# Designing a minibinder against tyrosine decarboxylase

The target is tyrosine decarboxylase from flowering plants (Mesangiospermae), possibly just one domain of it: MWLVLRCYGIQGLRDHIRSHVRMAEAFEKMVKADERFKVVTDRKFALVCFRLRSQDKFGGADKQAANRLNRRLLEEVNAATSGPYMSSATVGGMFILRCAIGSTLTEEHHVSDAWKVVQDQATIILRNN

The starting design is a minibinder of 64 residues: DDYDFDNVGLTEEEAEYFVIELLFDLDVLYQNKHLSKEKVKRILKNIAFNARVIAGYLKEKAQQ

The predicted pose of the binder on its target:
Amino acid sequence: MWLVLRCYGIQGLRDHIRSHVRMAEAFEKMVKADERFKVVTDRKFALVCFRLRSQDKFGGADKQAANRLNRRLLEEVNAATSGPYMSSATVGGMFILRCAIGSTLTEEHHVSDAWKVVQDQATIILRNN
Amino acid sequence: DDYDFDNVGLTEEEAEYFVIELLFDLDVLYQNKHLSKEKVKRILKNIAFNARVIAGYLKEKAQQ
């Protein structure tokens, strides 16, 4: 039996949920502060859905190119030894990134370290694009 | 310290949180070829935790 389960009660589980939602709110704010990214949907609990914006030049979105970049970002972030892990979904033909923040972070200041890993990978991918 | 999830009074909405987290973790494992070892360990630990909470919730509901 997991020690974490031994220490939890109803209040502990509720505190667990609240802490994760609070960390996800912080992560979402960081995503919104980086102009290269867009939060795609309203956040549900601690699940933040976002993507790299299309890199269009003439007002038309190259959906395939944006999807390819977001797929590359997912792969590079998940392969890193630090930072978050993410899943994906396709919504209206858009490849989006989904990240449940709270299960791997114990303090709010760790959220910025996790976001930095995503940001650094995005910088590399966009530079090499 | 030996808290038993059988008596947890979670609401359905609160239980849904743990289901969403579990499904997310499973989705990550299913979709990804190149997760680091560290992330696989974290994912498995989180799956085990979330599944235990959900099981306790369902056991409690079966007793009502």

The binder sets two helices and their neighbouring loops against the site. On the target, this includes a helical stretch from Ile10 to His20, a loop carrying Lys44 and Phe45, the segment from Val77 to Ser88, and the residues from Arg98 to Thr106.

All structures and binding outcomes here are computed predictions, and none comes from an experiment. Each variant makes substitutions in the incumbent, the best binder so far, and is compared with it.

1. What happens when Asn32, in the loop between the binder's helices, becomes Phe? The asparagine hydrogen-bonds to target Asn78. Predicted binding stays about the same, and the starting design remains the incumbent. The ring gives up that bond and rests against target Leu74, so a nonpolar contact may be compensating for a polar one.

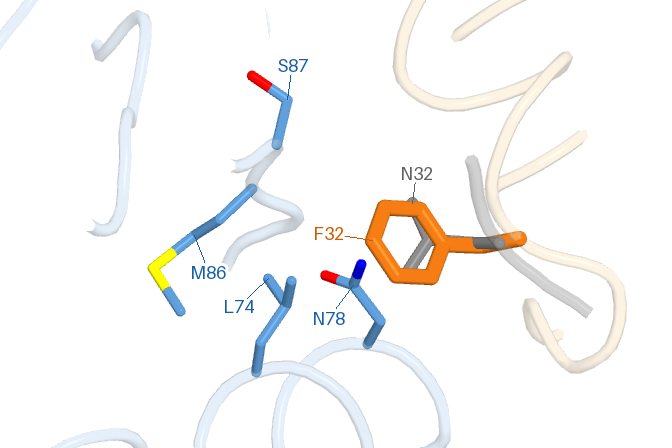
Binder Asn32 to Phe, with the old side chain gray, the new one orange, and target Leu74, Asn78, Met86 and Ser87 blue. Throughout, dashed lines are the polar contacts of just the one model drawn; some don't hold up in repeat predictions, and the text doesn't count them.

2. What comes of pairing Glu14 to Gln with His34 to Gly? Glu14, in the first helix, forms a salt bridge with target Arg14 and touches target Ile17, while loop residue His34 only grazes target Asn78 and Ala79. The pair makes little predicted difference and is not kept. Gln14 still hydrogen-bonds to the arginine, suggesting that a neutral partner can serve, and Gly34 makes a backbone hydrogen bond with target Ala79.

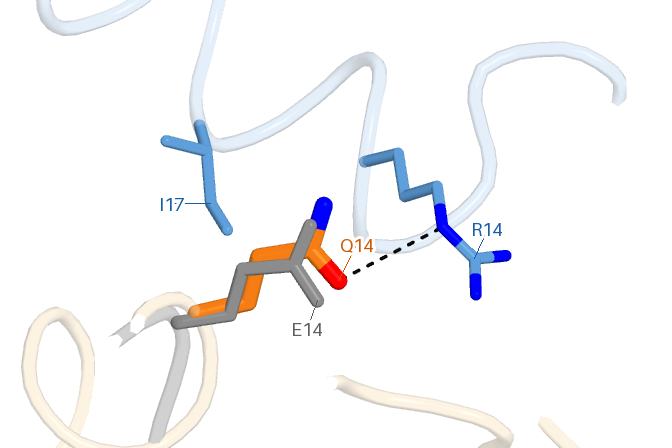
Binder Glu14 to Gln, beside target Arg14 and Ile17.

3. Does reversing a charge, Glu21 to Lys, matter? This first-helix glutamate lies just within reach of target Ala46, Ala100 and Ser103. Modelled binding is essentially unchanged, so the incumbent stays. The lysine merely skims target Ala100 through Ser103, and neither charge seems closely engaged in this pose.

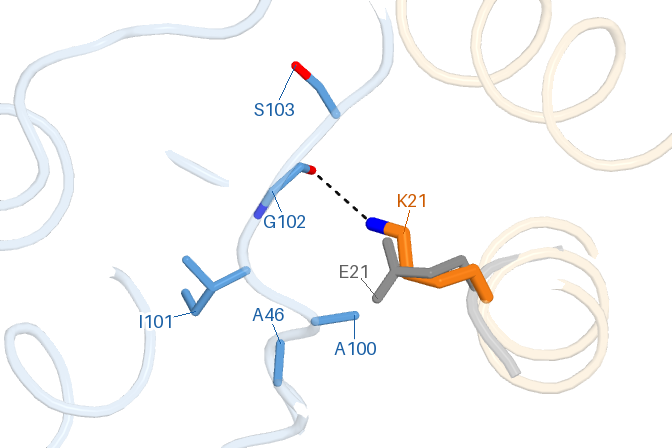
Binder Glu21 to Lys, with target Ala46 and Ala100 through Ser103.

4. What does Asp1 to Tyr do at the binder's N terminus? The aspartate has no lasting contact with the target. The prediction is much as before, and Asp1 stays. Tyrosine finds no steady partner either, which probably explains the indifference.

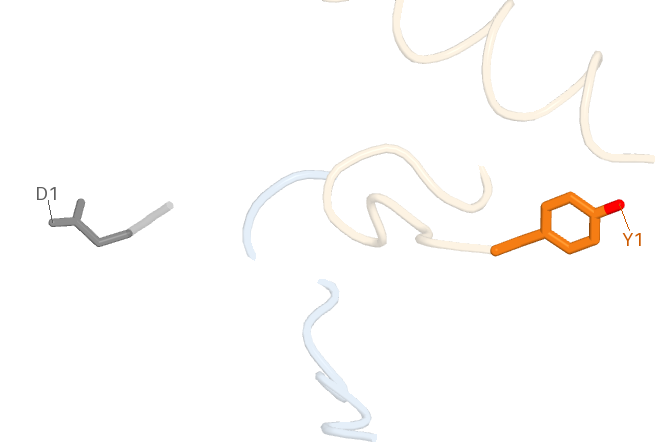
Binder Asp1 to Tyr, with the old binder overlaid on the new pose and no target residue near enough to draw.

5. How does Phe24 to Leu fare? From the first helix, the ring nestles among target Leu47, Tyr85 to Ser87, and Arg98 to Ala100. The substitution is predicted to diminish binding and is dropped. Of those neighbours, leucine holds on to only Leu47 and Arg98. It is hydrophobic too, but apparently cannot cover the surface that a broad, flat ring does.

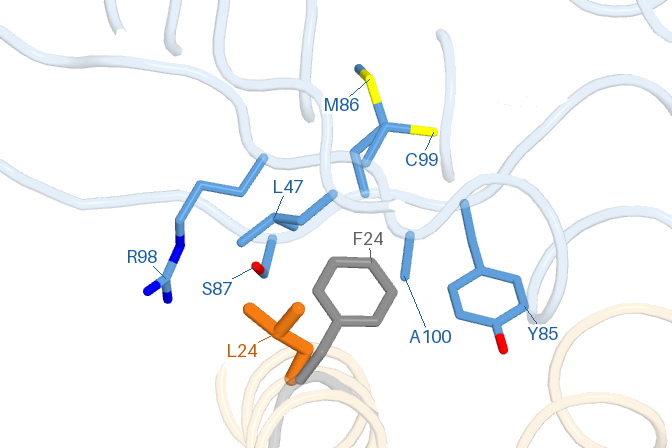
Binder Phe24 to Leu, among target Leu47, Tyr85 to Ser87, and Arg98 to Ala100.

6. What if Phe5 to Trp comes with Lys39 to Glu? Phe5, in the opening loop, touches target Leu5. Lys39, in the second helix, hydrogen-bonds to the backbone of target Val77, Ala80, Ser82 and Pro84. Together they are predicted to diminish binding greatly, and neither is kept. Trp5 preserves its contact, whereas Glu39 abandons the backbone bonds and hydrogen-bonds to target Tyr85. Lysine can donate to carbonyl oxygens and a carboxylate cannot, making position 39 the likelier cause, though it is not tested alone.

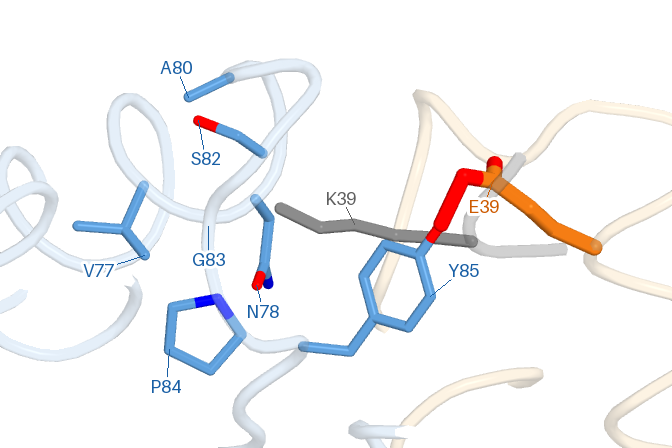
Binder Lys39 to Glu, with target residues including Val77, Ala80, Ser82, Pro84 and Tyr85.

7. Does adding a small side chain, Gly9 to Ser, change anything? This loop glycine has a backbone hydrogen bond to target Arg14. Computed binding holds level, leaving the incumbent in place. Serine only brushes target Ile10 and Arg14, so the original bond looks dispensable.

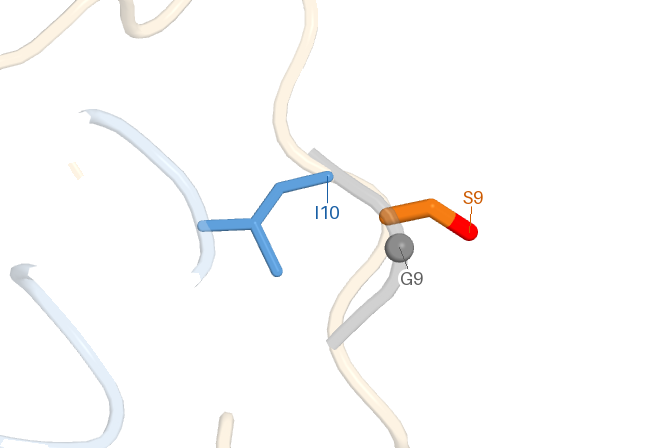
Binder Gly9 to Ser, next to target Ile10.

8. And what about Gly9 to Leu together with Ile43 to Lys? The glycine bonds to target Arg14, and Ile43, in the second helix, leans on target Tyr85. This variant is predicted to diminish binding sharply and is discarded. Its placement on the target is too uncertain for contacts to explain the result. A charge replacing a nonpolar contact could be costly, as could a bulky leucine in the loop, but the effects cannot be separated.

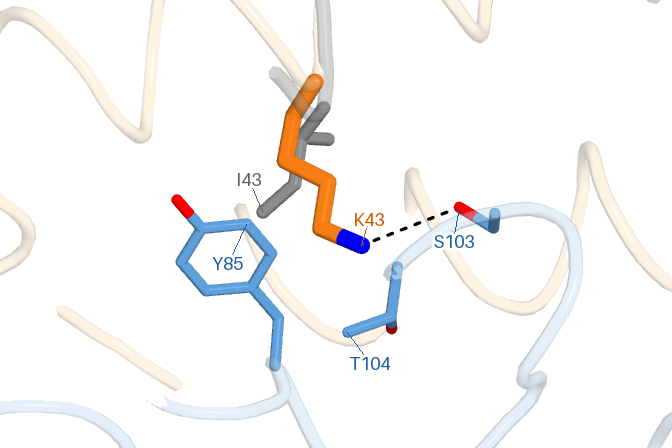
Binder Ile43 to Lys, with target Tyr85, Ser103 and Thr104.

9. What follows from Phe24 to Trp plus Leu35 to Trp? Phe24 occupies the patch around target Met86 and Ala100, and loop residue Leu35 lies against target Asn78. Predicted binding falls steeply, so the incumbent stands. Trp24 keeps most of the old neighbours and adds hydrogen bonds to target Ser87 and the backbone of target Arg98. Trp35 scarcely reaches the target, and binder Ser36 loses its backbone bond with target Asn78. A disturbed loop or crowding at position 24 may outweigh the added bonds.

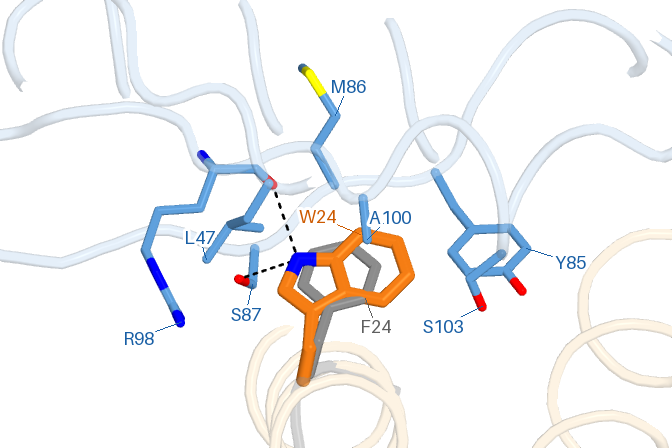
Binder Phe24 to Trp, amid target residues including Leu47, Tyr85, Ser87, Arg98 and Ser103.

10. How does the design respond to Asp2 to Trp? Asp2 sits in the opening loop without a steady target partner. No real change in binding is predicted, and the substitution is left behind. Binder Arg42 picks up a contact with target Thr106, but the tryptophan itself stays unengaged, so its large surface presumably contributes little.

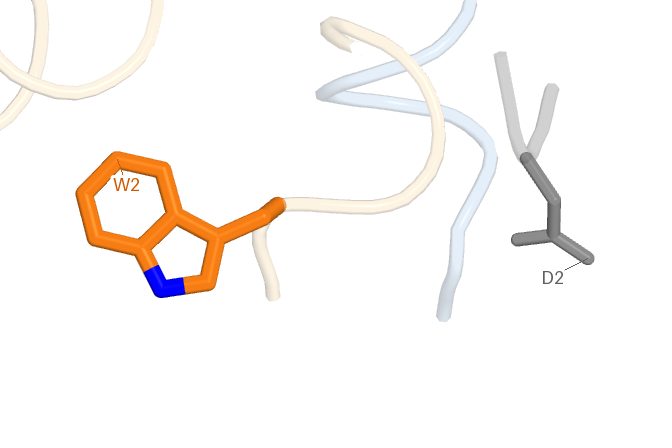
Binder Asp2 to Trp, with the old binder superimposed on the new pose and no target residue close enough to show.

11. What is the effect of Leu10 to Phe alongside Phe49 to Tyr? Loop residue Leu10 touches target Ile10 and Leu13, and Phe49, in the second helix, meets target Tyr8 and His16. The combination is predicted to diminish binding and is not adopted. Phe10 retains its partners, but Tyr49 loses target Tyr8, and binder Val8 parts from target Leu13. The larger side chains may fit this patch less comfortably, though neither can be singled out.

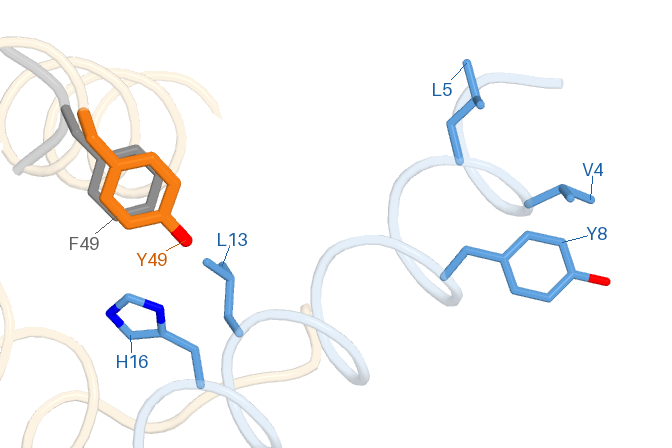
Binder Phe49 to Tyr, with target Val4, Leu5, Tyr8, Leu13 and His16.

12. Does an added hydroxyl, Phe5 to Tyr, make a difference? The original ring reaches from the opening loop to target Leu5. The variant comes out about even in predicted binding, and Phe5 stays. Tyr5 has no persistent target contact, which suggests that the original one counts for little.

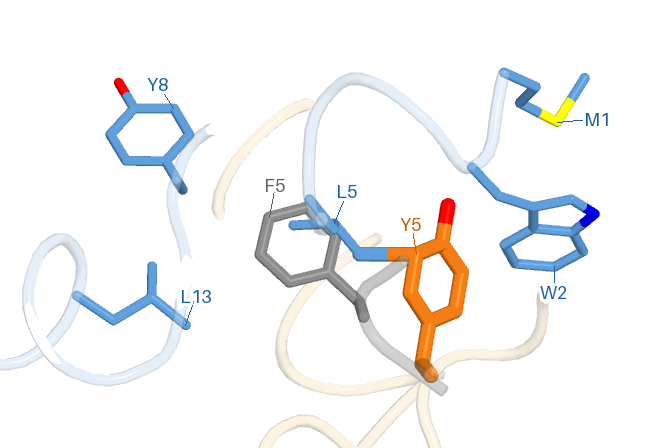
Binder Phe5 to Tyr, with target Met1, Trp2, Leu5, Tyr8 and Leu13.

13. Where does Asp27 to Trp lead? This first-helix aspartate forms a salt bridge with target Arg98 and touches target Ser87. The swap is predicted to diminish binding, so Asp27 is retained. Tryptophan settles on nothing in the target. The missing salt bridge is the likely cost, since other variants shed the serine contact without a predicted penalty.

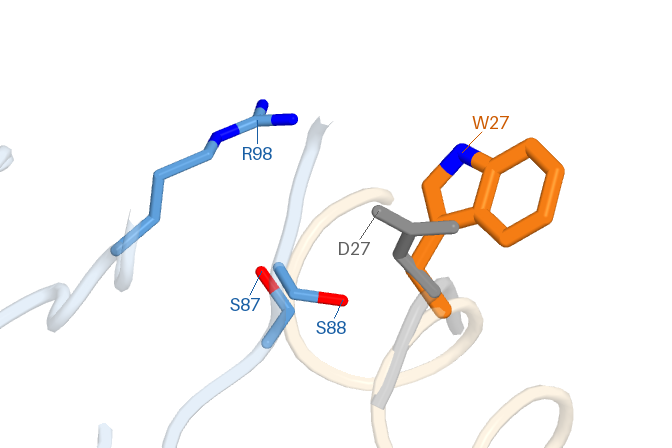
Binder Asp27 to Trp, beside target Ser87, Ser88 and Arg98.

14. What does shortening an acid, Glu16 to Asp, bring? From the first helix, Glu16 pairs with the charge of target Lys44 and rests on target Phe45. Modelled binding hardly moves, and the incumbent is unchanged. Aspartate loses the salt bridge and only skirts the ring. This charge pair therefore seems less important than the one at binder position 27.

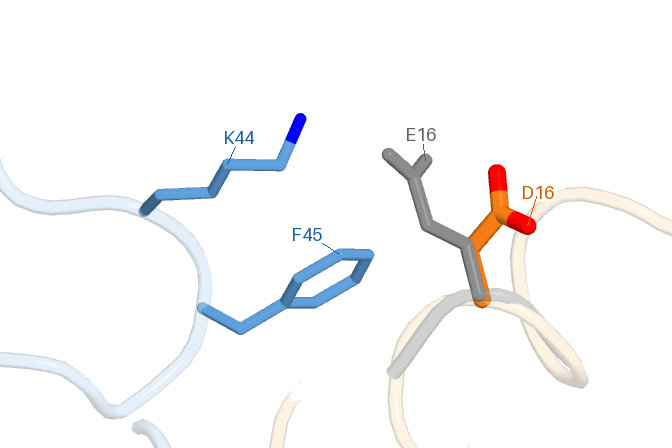
Binder Glu16 to Asp, near target Lys44 and Phe45.

15. How do Ile20 to Val and Asn50 to Tyr fare together? Ile20, in the first helix, contacts target Lys44 and Phe45, while Asn50, in the second, has no regular partner. The pair is predicted to boost binding, and this variant becomes the incumbent. Val20 stays against target Phe45, and Tyr50 hydrogen-bonds to target Ser103. Binder Phe24 and Phe49 also gain contacts with target Thr104 and Leu13, respectively. Tyrosine's reach may help, or the smaller valine may let the helices settle, but the credit cannot be divided.

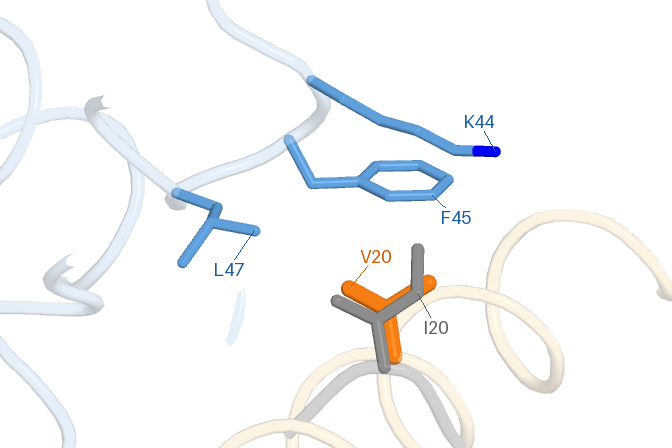
Binder Ile20 to Val, with target Lys44, Phe45 and Leu47.

16. What happens on removing a hydroxyl, Tyr17 to Phe? In the incumbent's first helix, Tyr17 hydrogen-bonds to target His20 and lies against target His16, Ile17 and Phe45. The substitution is predicted to boost binding and is carried forward. Phe17 sits among target Ile17, His20, Phe45 and Ala46, while binder Glu21 takes over the hydrogen bond to target His20. A plain ring probably suits this largely nonpolar spot, especially as the histidine still has a polar partner.

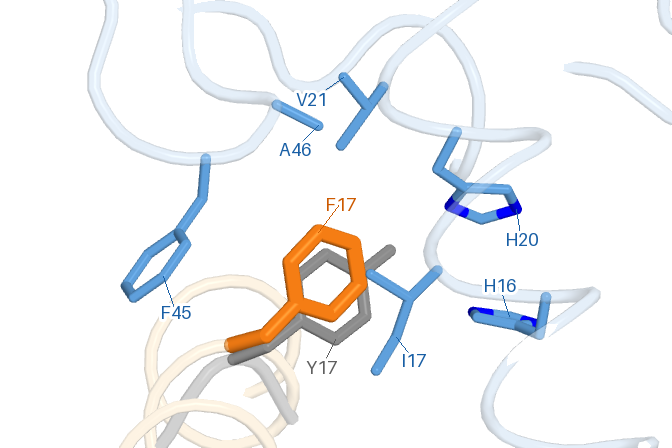
Binder Tyr17 to Phe, among target His16, Ile17, His20, Val21, Phe45 and Ala46.

17. What results from Asp2 to Thr with Glu16 to Ile? Asp2 now just grazes target Tyr8, and Glu16 still engages target Lys44 and Phe45. These substitutions are predicted to diminish binding and are set aside. Neither new residue holds a target contact, and the binder shifts, taking its Leu10 away from target Ile10 and Leu13. The lost salt bridge alone is a poor explanation, because Asp16 also lacks it. Isoleucine, nonpolar and branched near the backbone, may suit this helix position poorly, although Thr2 could contribute.

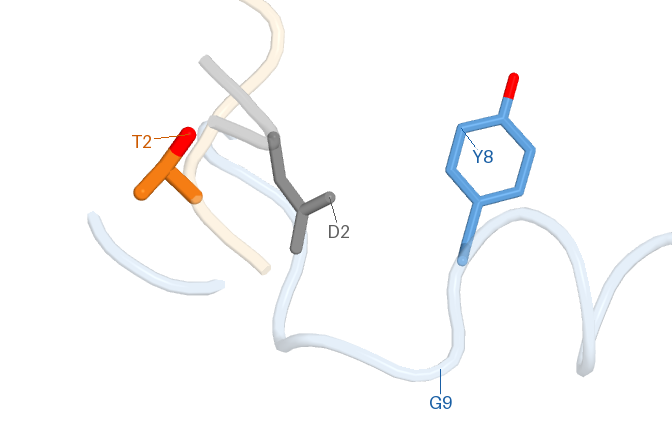
Binder Asp2 to Thr, with target Tyr8 and Gly9.

The best design overall is variant 16, which carries Tyr17 to Phe, Ile20 to Val and Asn50 to Tyr. It is predicted to bind better than the starting design, and its interface is modelled with confidence.

Its sequence is: DDYDFDNVGLTEEEAEFFVVELLFDLDVLYQNKHLSKEKVKRILKNIAFYARVIAGYLKEKAQQ

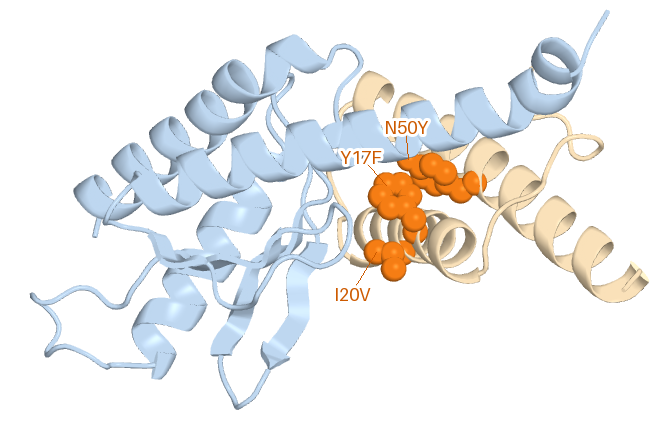
The whole final complex, with the target pale blue, the binder pale orange, and side chains that differ from the start as orange spheres.

For this target, the predictions favor a well-fitted nonpolar face on the binder's first helix. Phenylalanine is preferred to tyrosine at position 17, between target Ile17 and Phe45, and to leucine at position 24, beside target Tyr85 and Ala100. Binder Leu10, Phe18 and Phe49 cover target Leu13, while binder Val28 and Ile43 flank target Tyr85, though none of these is tested alone.

Around that face, the predictions favor specific polar partners: an acid at binder position 27 for target Arg98 and, probably, a lysine at 39 for the target's backbone carbonyls. Valine at 20 and a tyrosine at 50 that reaches target Ser103 are favored as a pair.

The predictions argue against shrinking Phe24 to leucine or trading Asp27 for a bulky ring. With less certainty, because the substitutions come in pairs, they also discourage an acid at binder position 39, a lysine at 43, and extra bulk at 24 and 35 or at 10 and 49. Large rings at the binder's N-terminal tip find no steady partner and bring no predicted gain.